Side-chain swaps in a minibinder against a DNA ligase BRCT domain

A phenylalanine near the N-terminus of the target stood out at this site, with four side chains of the starting binder gathered around it. The target was the BRCT domain of DNA ligase from Borrelia recurrentis, and its partner was a 65-residue minibinder. Every structure and every effect on binding described here came from computation, not from experiment.

Target sequence: IDSSFLFGKKFCITGSFDEYSRHVLIDKITKKGAIFHSAVSRYLDFLLVGKSPGLKLKKANNLGIKILSLFDIKNLVNLDD

Starting binder: MSKKKLSKAEKERRRILRRRIRRLRREQNRLVKKHGGDIEKVAPEWMRLNNISFKAFIEIWRLEQ

Structure prediction before any mutation:
């Protein structure tokens, strides 16, 4: 299902999330085949953005990187399986 | 992976969705410019617009699968 969009996608994460710690989110998303990167670069496929995202949001927007919320991810995949 | 052939109706839908994404991007850019280029200051509103744009993007992606 969902295995298709996230598979092979390079992502970074920023901001805070009510439902999960960042570490837990990274683990769940990588289990769907995505690849975590600790920094924003032009090679990133998307940035997962929570509350108070800081400078990473600005950098990603300037580079044209896709921006996703947790809501967007949940509409694509089941994170709790 | 495999390239899907889209019907005339699907191609028209994709064109409409692409136009919507471009309009939403322009709106996002105007919002940021209005606040001195400080996207963080407008992050909630910017993200609301982004969610709408992303829904359209995913619909296009699904058509192309």
């Amino acid at each position: 299902i969902d295995s298709s969009f996230l598979f092979g996608k390079k992502f970074c994460i920023t901001g805070s999330f009510d439902e999960y710690s960042r570490h837990v989110l990274i683990d769940k998303i990588t289990k769907k085949g995505a690849i975590f990167h600790s920094a924003v670069s032009r090679y990133l496929d998307f940035l997962l953005v929570g509350k108070s995202p800081g400078l990473k949001l600005k950098k990603a927007n300037n580079l044209g990187i896709k921006i996703l919320s947790l809501f967007d991810i949940k509409n694509l995949v089941n994170l709790d399986d | 992976m495999s390239k899907k052939k889209l019907s005339k109706a699907e191609k028209e839908r994709r064109r409409i969705l692409r136009r919507r994404i471009r309009r939403l991007r322009r709106e996002q850019n105007r919002l940021v410019k209005k606040h001195g280029g400080d996207i963080e200051k407008v992050a909630p509103e910017w993200m609301r617009l982004n969610n709408i744009s992303f829904k359209a993007f995913i619909e296009i992606w699904r058509l192309e699968q």

The binder's second helix made nearly all the contacts, running from the target's P53 and L57, past the strand bearing I67 and L68, to F5. Each trial tested one swap on the working design, meaning the best design up to that point.

Trial 1. W61→E replaced a tryptophan near the end of the second helix that lay against the target's S4 and F5. The working design was predicted to remain the better binder by far. The variant could not be placed reliably on the target, probably because a charged carboxylate was a poor substitute for a broad ring beside F5.

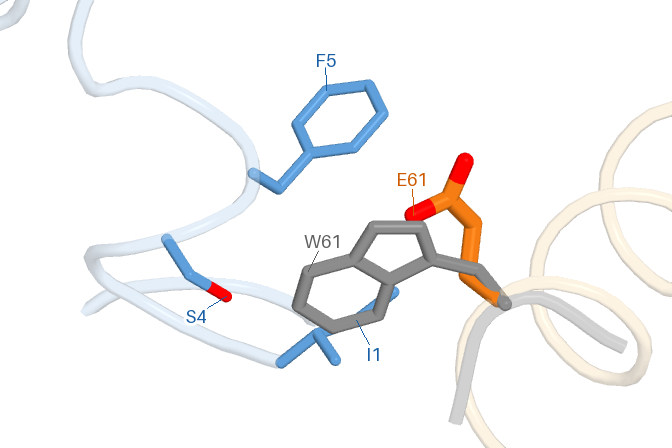
W61→E near the target's I1, S4 and F5, with the old side chain in gray, the new one in orange and target residues in blue. These views use one predicted model apiece and draw its polar contacts as dashes; the description keeps to bonds found in a majority of the models.

Trial 2. N50→W changed a mid-helix asparagine that hydrogen-bonded to the backbone of the target's I67. In the prediction, this variant performed far worse than the working design. No dependable binding arrangement emerged, suggesting that the bulky indole could not reproduce the small amide's fit against the strand.

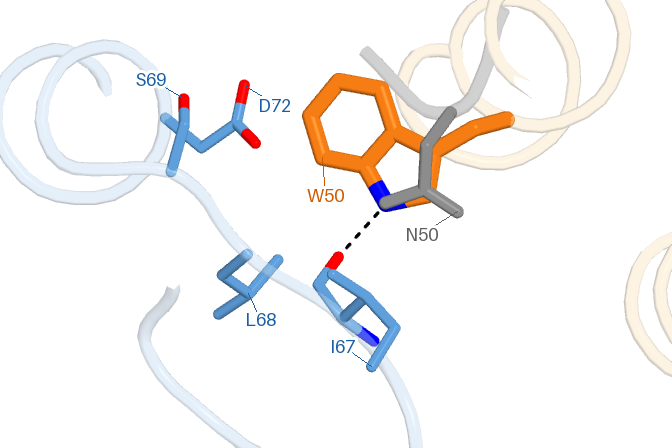
N50→W beside the target's I67, L68, S69 and D72.

Trial 3. A43→F enlarged an alanine, early in the second helix, that touched the target's P53. The swap made the design a far better predicted binder and was carried forward. The new ring rested on the target's V49 and L57, while the binder's M47 shifted from V49 to L68. Phenylalanine probably covered a hydrophobic patch that alanine was too short to reach.

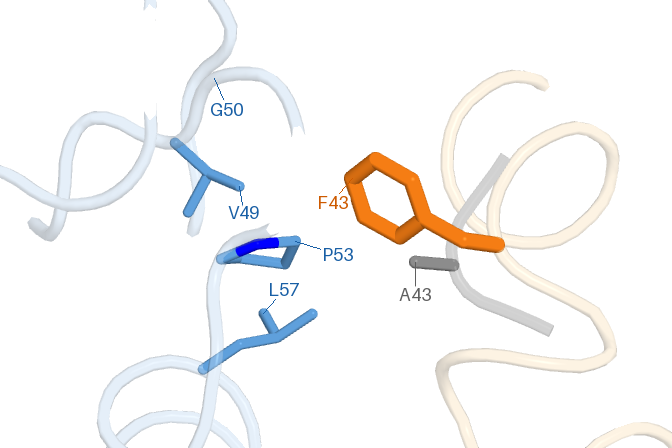
A43→F among the target's V49, G50, P53 and L57.

Trial 4. F54→Y added a hydroxyl to a binder ring nestled among the target's F5, L68, D72 and L76. The modelled variant associated far less readily than the working design, which now carried F43. Its position on the target was uncertain, and burying a polar group in these mostly nonpolar surroundings may have been costly.

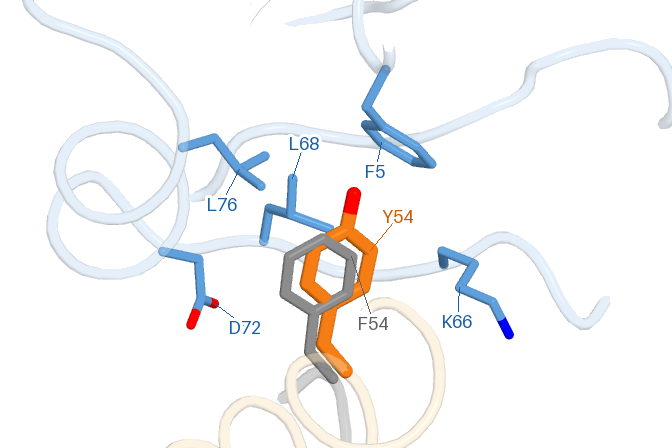
F54→Y laid onto the earlier design's pose, near the target's F5, L68, D72 and L76.

Trial 5. N29→K put a positive charge at a first-helix position that had no lasting contact with the target. What followed was much looser predicted binding, with no trustworthy placement of the binder. The contacts did not explain this result.

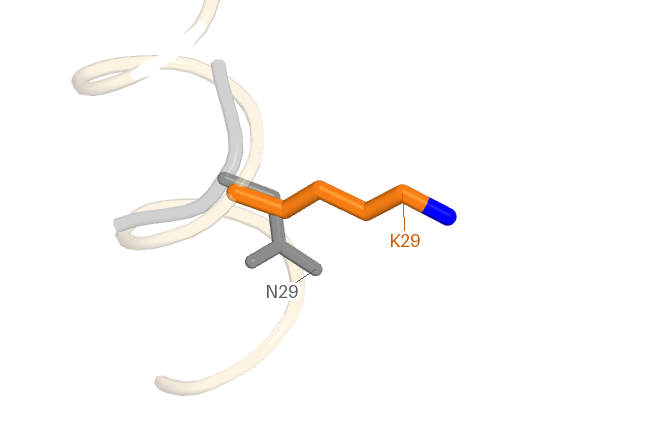
N29→K laid onto the earlier design's pose, with no target residue close enough to be drawn.

Trial 6. F54→W offered a larger ring in place of the phenylalanine that met the target's F5, L68, D72 and L76. The bottom line was much poorer computed binding. No convincing complex formed in the model, perhaps because the indole was the wrong shape for a space that suited a phenyl ring.

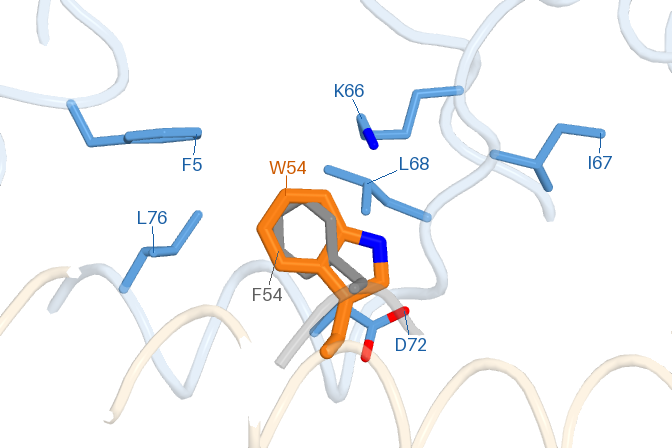
F54→W with target residues including F5, L68, D72 and L76.

Trial 7. I39→N exchanged an isoleucine near the start of the second helix, which leaned on the target's L57 and N61, for an amide. The working design was expected to bind far better than this variant. The binding geometry was left unresolved, and the loss of nonpolar cover for L57 was a plausible cause.

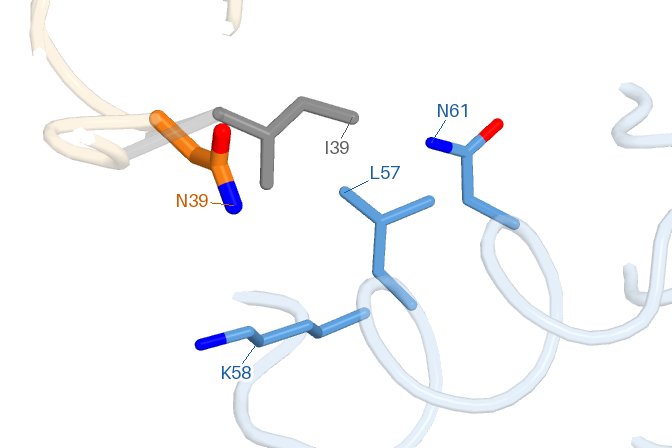
I39→N laid onto the earlier design's pose, beside the target's L57, K58 and N61.

Trial 8. M47→V shortened a binder methionine that stretched across the target's I67, L68 and S69. The variant performed far worse in the model. Valine touched the target's F71 instead, and the binder's F43 moved from L57 to G50. The binder's E40 also lost its hydrogen bond to G54, and N51 switched its bond from S69 to D72. A short, branched side chain apparently could not keep the helix seated as before.

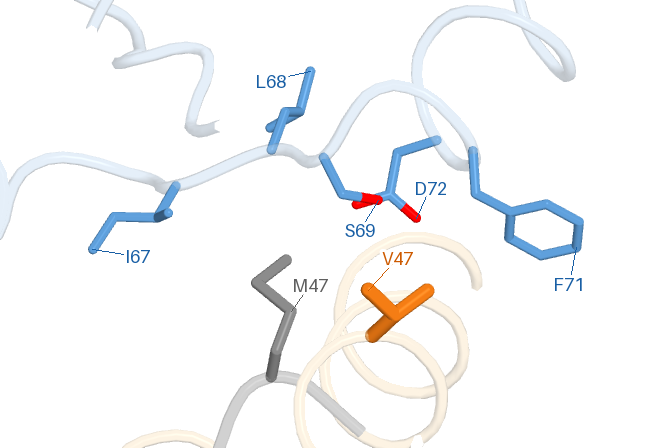
M47→V near the target's I67, L68, S69 and F71.

Trial 9. M47→F put a ring where the same methionine met the target's I67, L68 and S69. This made the design a far poorer predicted binder. Phenylalanine kept I67 and S69 but not L68, while the binder's N51 lost its bond to S69 and F43 gained contact with P53. Together with the valine result, this suggested that the position needed both reach and flexibility.

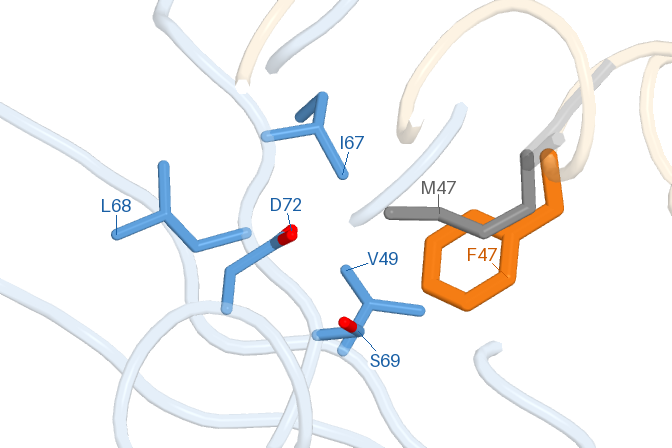
M47→F near the target's V49, I67, L68 and S69.

Trial 10. R25→L removed a first-helix arginine that hydrogen-bonded to the target's N61. The variant was predicted to associate far less readily than the working design, and it had no well-defined place on the target. Leucine's inability to supply that bond, or the lost charge, may have been responsible.

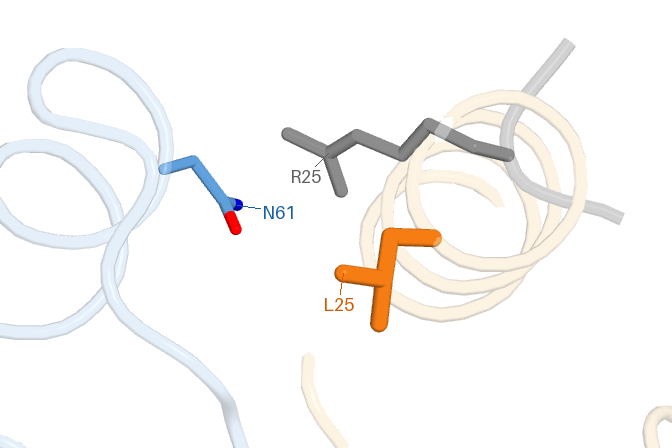
R25→L beside the target's N61.

Trial 11. E40→S trimmed a binder glutamate that hydrogen-bonded to the backbone of G54, in a target loop. The calculation pointed to much looser binding. Serine made no persistent contact, and the binder's N51 lost its bond to S69, although N50 gained packing against I67. Serine was probably too short to reach the loop.

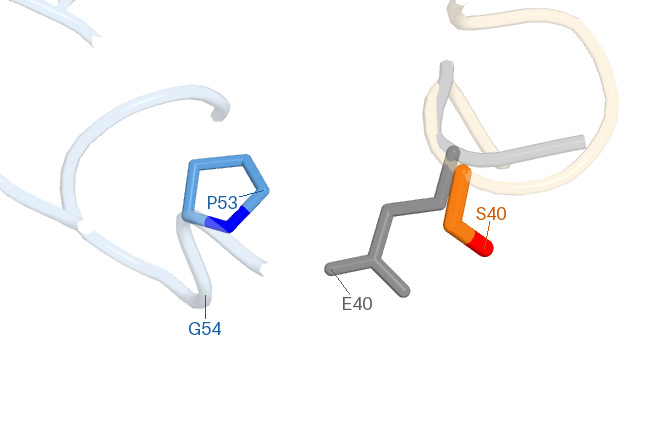
E40→S beside the target's P53 and G54.

Trial 12. F54→L placed an aliphatic side chain where the binder's ring had touched the target's F5, L68, D72 and L76. The upshot was far poorer predicted binding. Leucine retained only L68 and D72, while the binder's M47 let go of L68 and S69, and N51 lost its bond to S69. Hydrophobicity alone seemed insufficient without a flat ring that also reached F5 and L76.

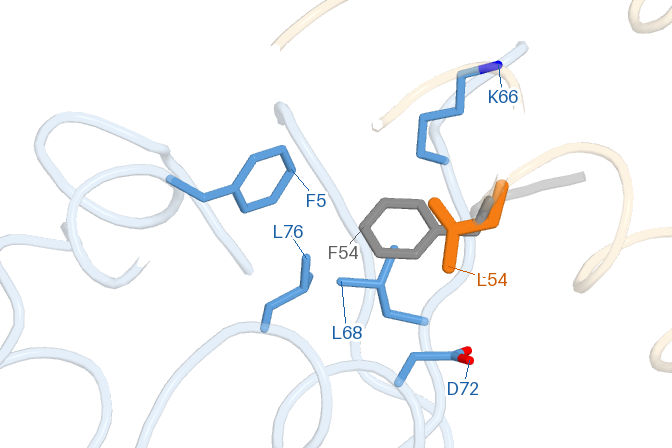
F54→L among the target's F5, K66, L68, D72 and L76.

Trial 13. N50→L replaced the amide bonded to the backbone of the target's I67 with a nonpolar group of similar size. The working design remained much the better binder in the prediction. Leucine lay against the target's I67 and L68, but the binder's W46 lost I67, F43 left L57 for G50 and K51, and E40 traded its G54 bond for contact with S52. The asparagine's hydrogen bond may have helped hold the whole helix in register.

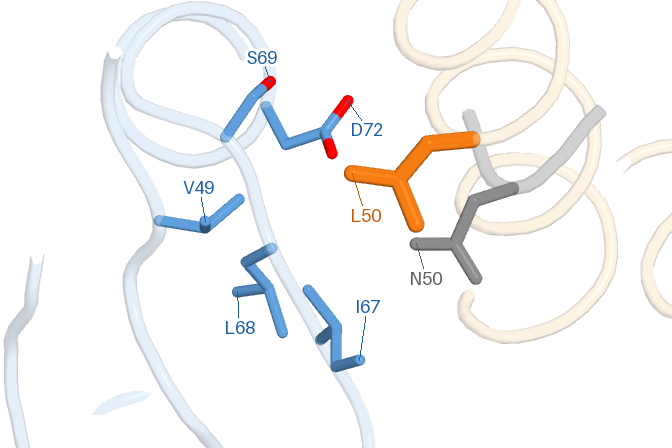
N50→L near the target's V49, I67, L68 and S69.

Trial 14. W61→L put a smaller hydrophobic residue in place of the tryptophan covering the target's S4 and F5. The variant was computed to perform far worse, and no reliable bound position was found. Since glutamate had also fared badly here, the broad aromatic surface was probably what mattered.

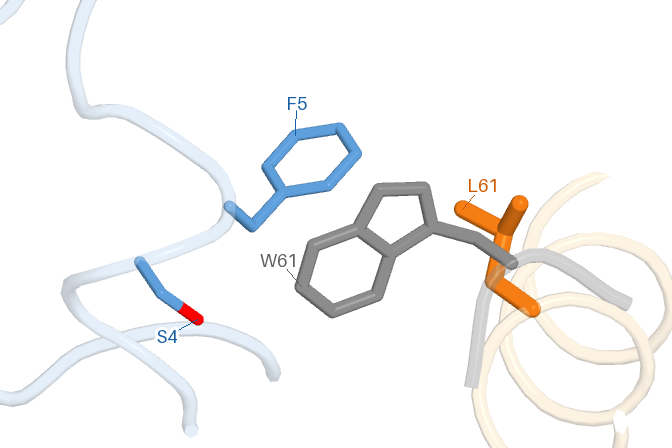
W61→L beside the target's S4 and F5.

Trial 15. N50→M substituted a flexible side chain for the asparagine bonded to the backbone of the target's I67. The swap gave a poorer predicted binder, though the drop was smaller than with tryptophan or leucine. Methionine rested against I67 without the hydrogen bond, and the other contacts held. Its flexibility may have spared the neighbours without making up for the missing bond.

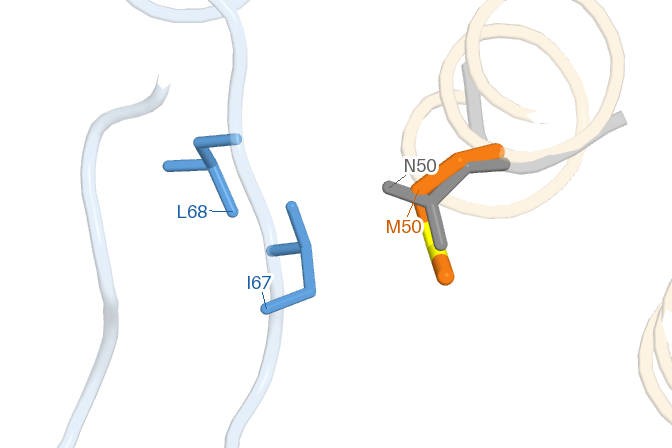
N50→M beside the target's I67 and L68.

Trial 16. N51→S shortened a mid-helix asparagine that hydrogen-bonded to the target's S69. The result was tighter predicted binding, and the swap was kept. Serine bonded to the target's D72 instead, while the binder's F43 gained P53 and M47 lost L68. A small hydroxyl donor may have suited the carboxylate and let the helix settle. A bond to D72 was no guarantee by itself, since the M47→V variant had also formed one.

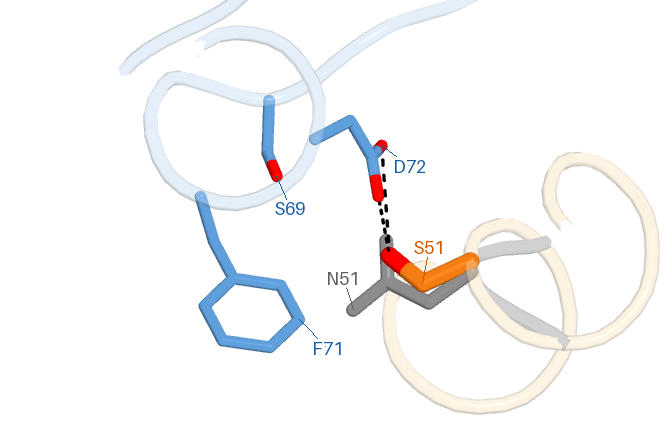
N51→S near the target's S69, F71 and D72.

The best design overall was A43→F + N51→S, which was predicted to bind far better than the starting design, with a confidently modelled interface.

Final binder: MSKKKLSKAEKERRRILRRRIRRLRREQNRLVKKHGGDIEKVFPEWMRLNSISFKAFIEIWRLEQ

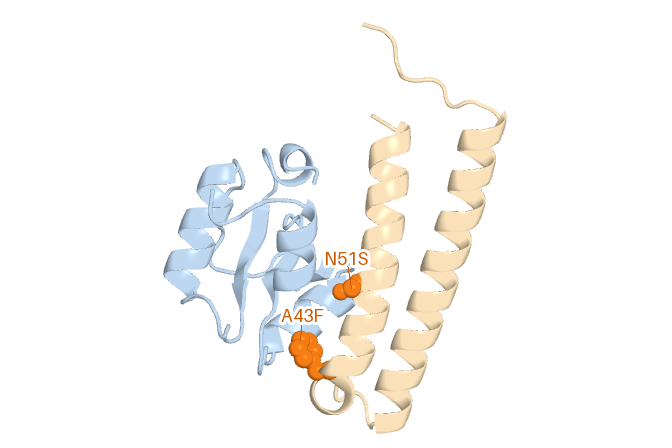
The whole final complex, with the target in pale blue, the binder in pale orange and the side chains changed by A43→F + N51→S as orange spheres.

For this target, the predictions favored a helix with hydrophobic anchors at both ends. At one end, the binder's I39 and a phenylalanine at 43 covered the target surface around V49, P53 and L57. At the other, a phenylalanine at 54 and a tryptophan at 61 met the target's F5. The binder's W46, F57 and I58 added packing but were never varied.

Along the helix, the predictions favored a flexible methionine at 47 and polar side chains of matching reach: glutamate at 40 for the target's G54 backbone, asparagine at 50 for its I67 backbone, and serine at 51 for its D72. They also favored leaving the binder's R25 and N29 alone, although neither made a lasting target contact in the final complex. The changes they argued against were a polar residue at 39, a short one at 40, a branched or aromatic one at 47, a hydrophobic one at 50, and even conservative replacements for the rings at 54 and 61.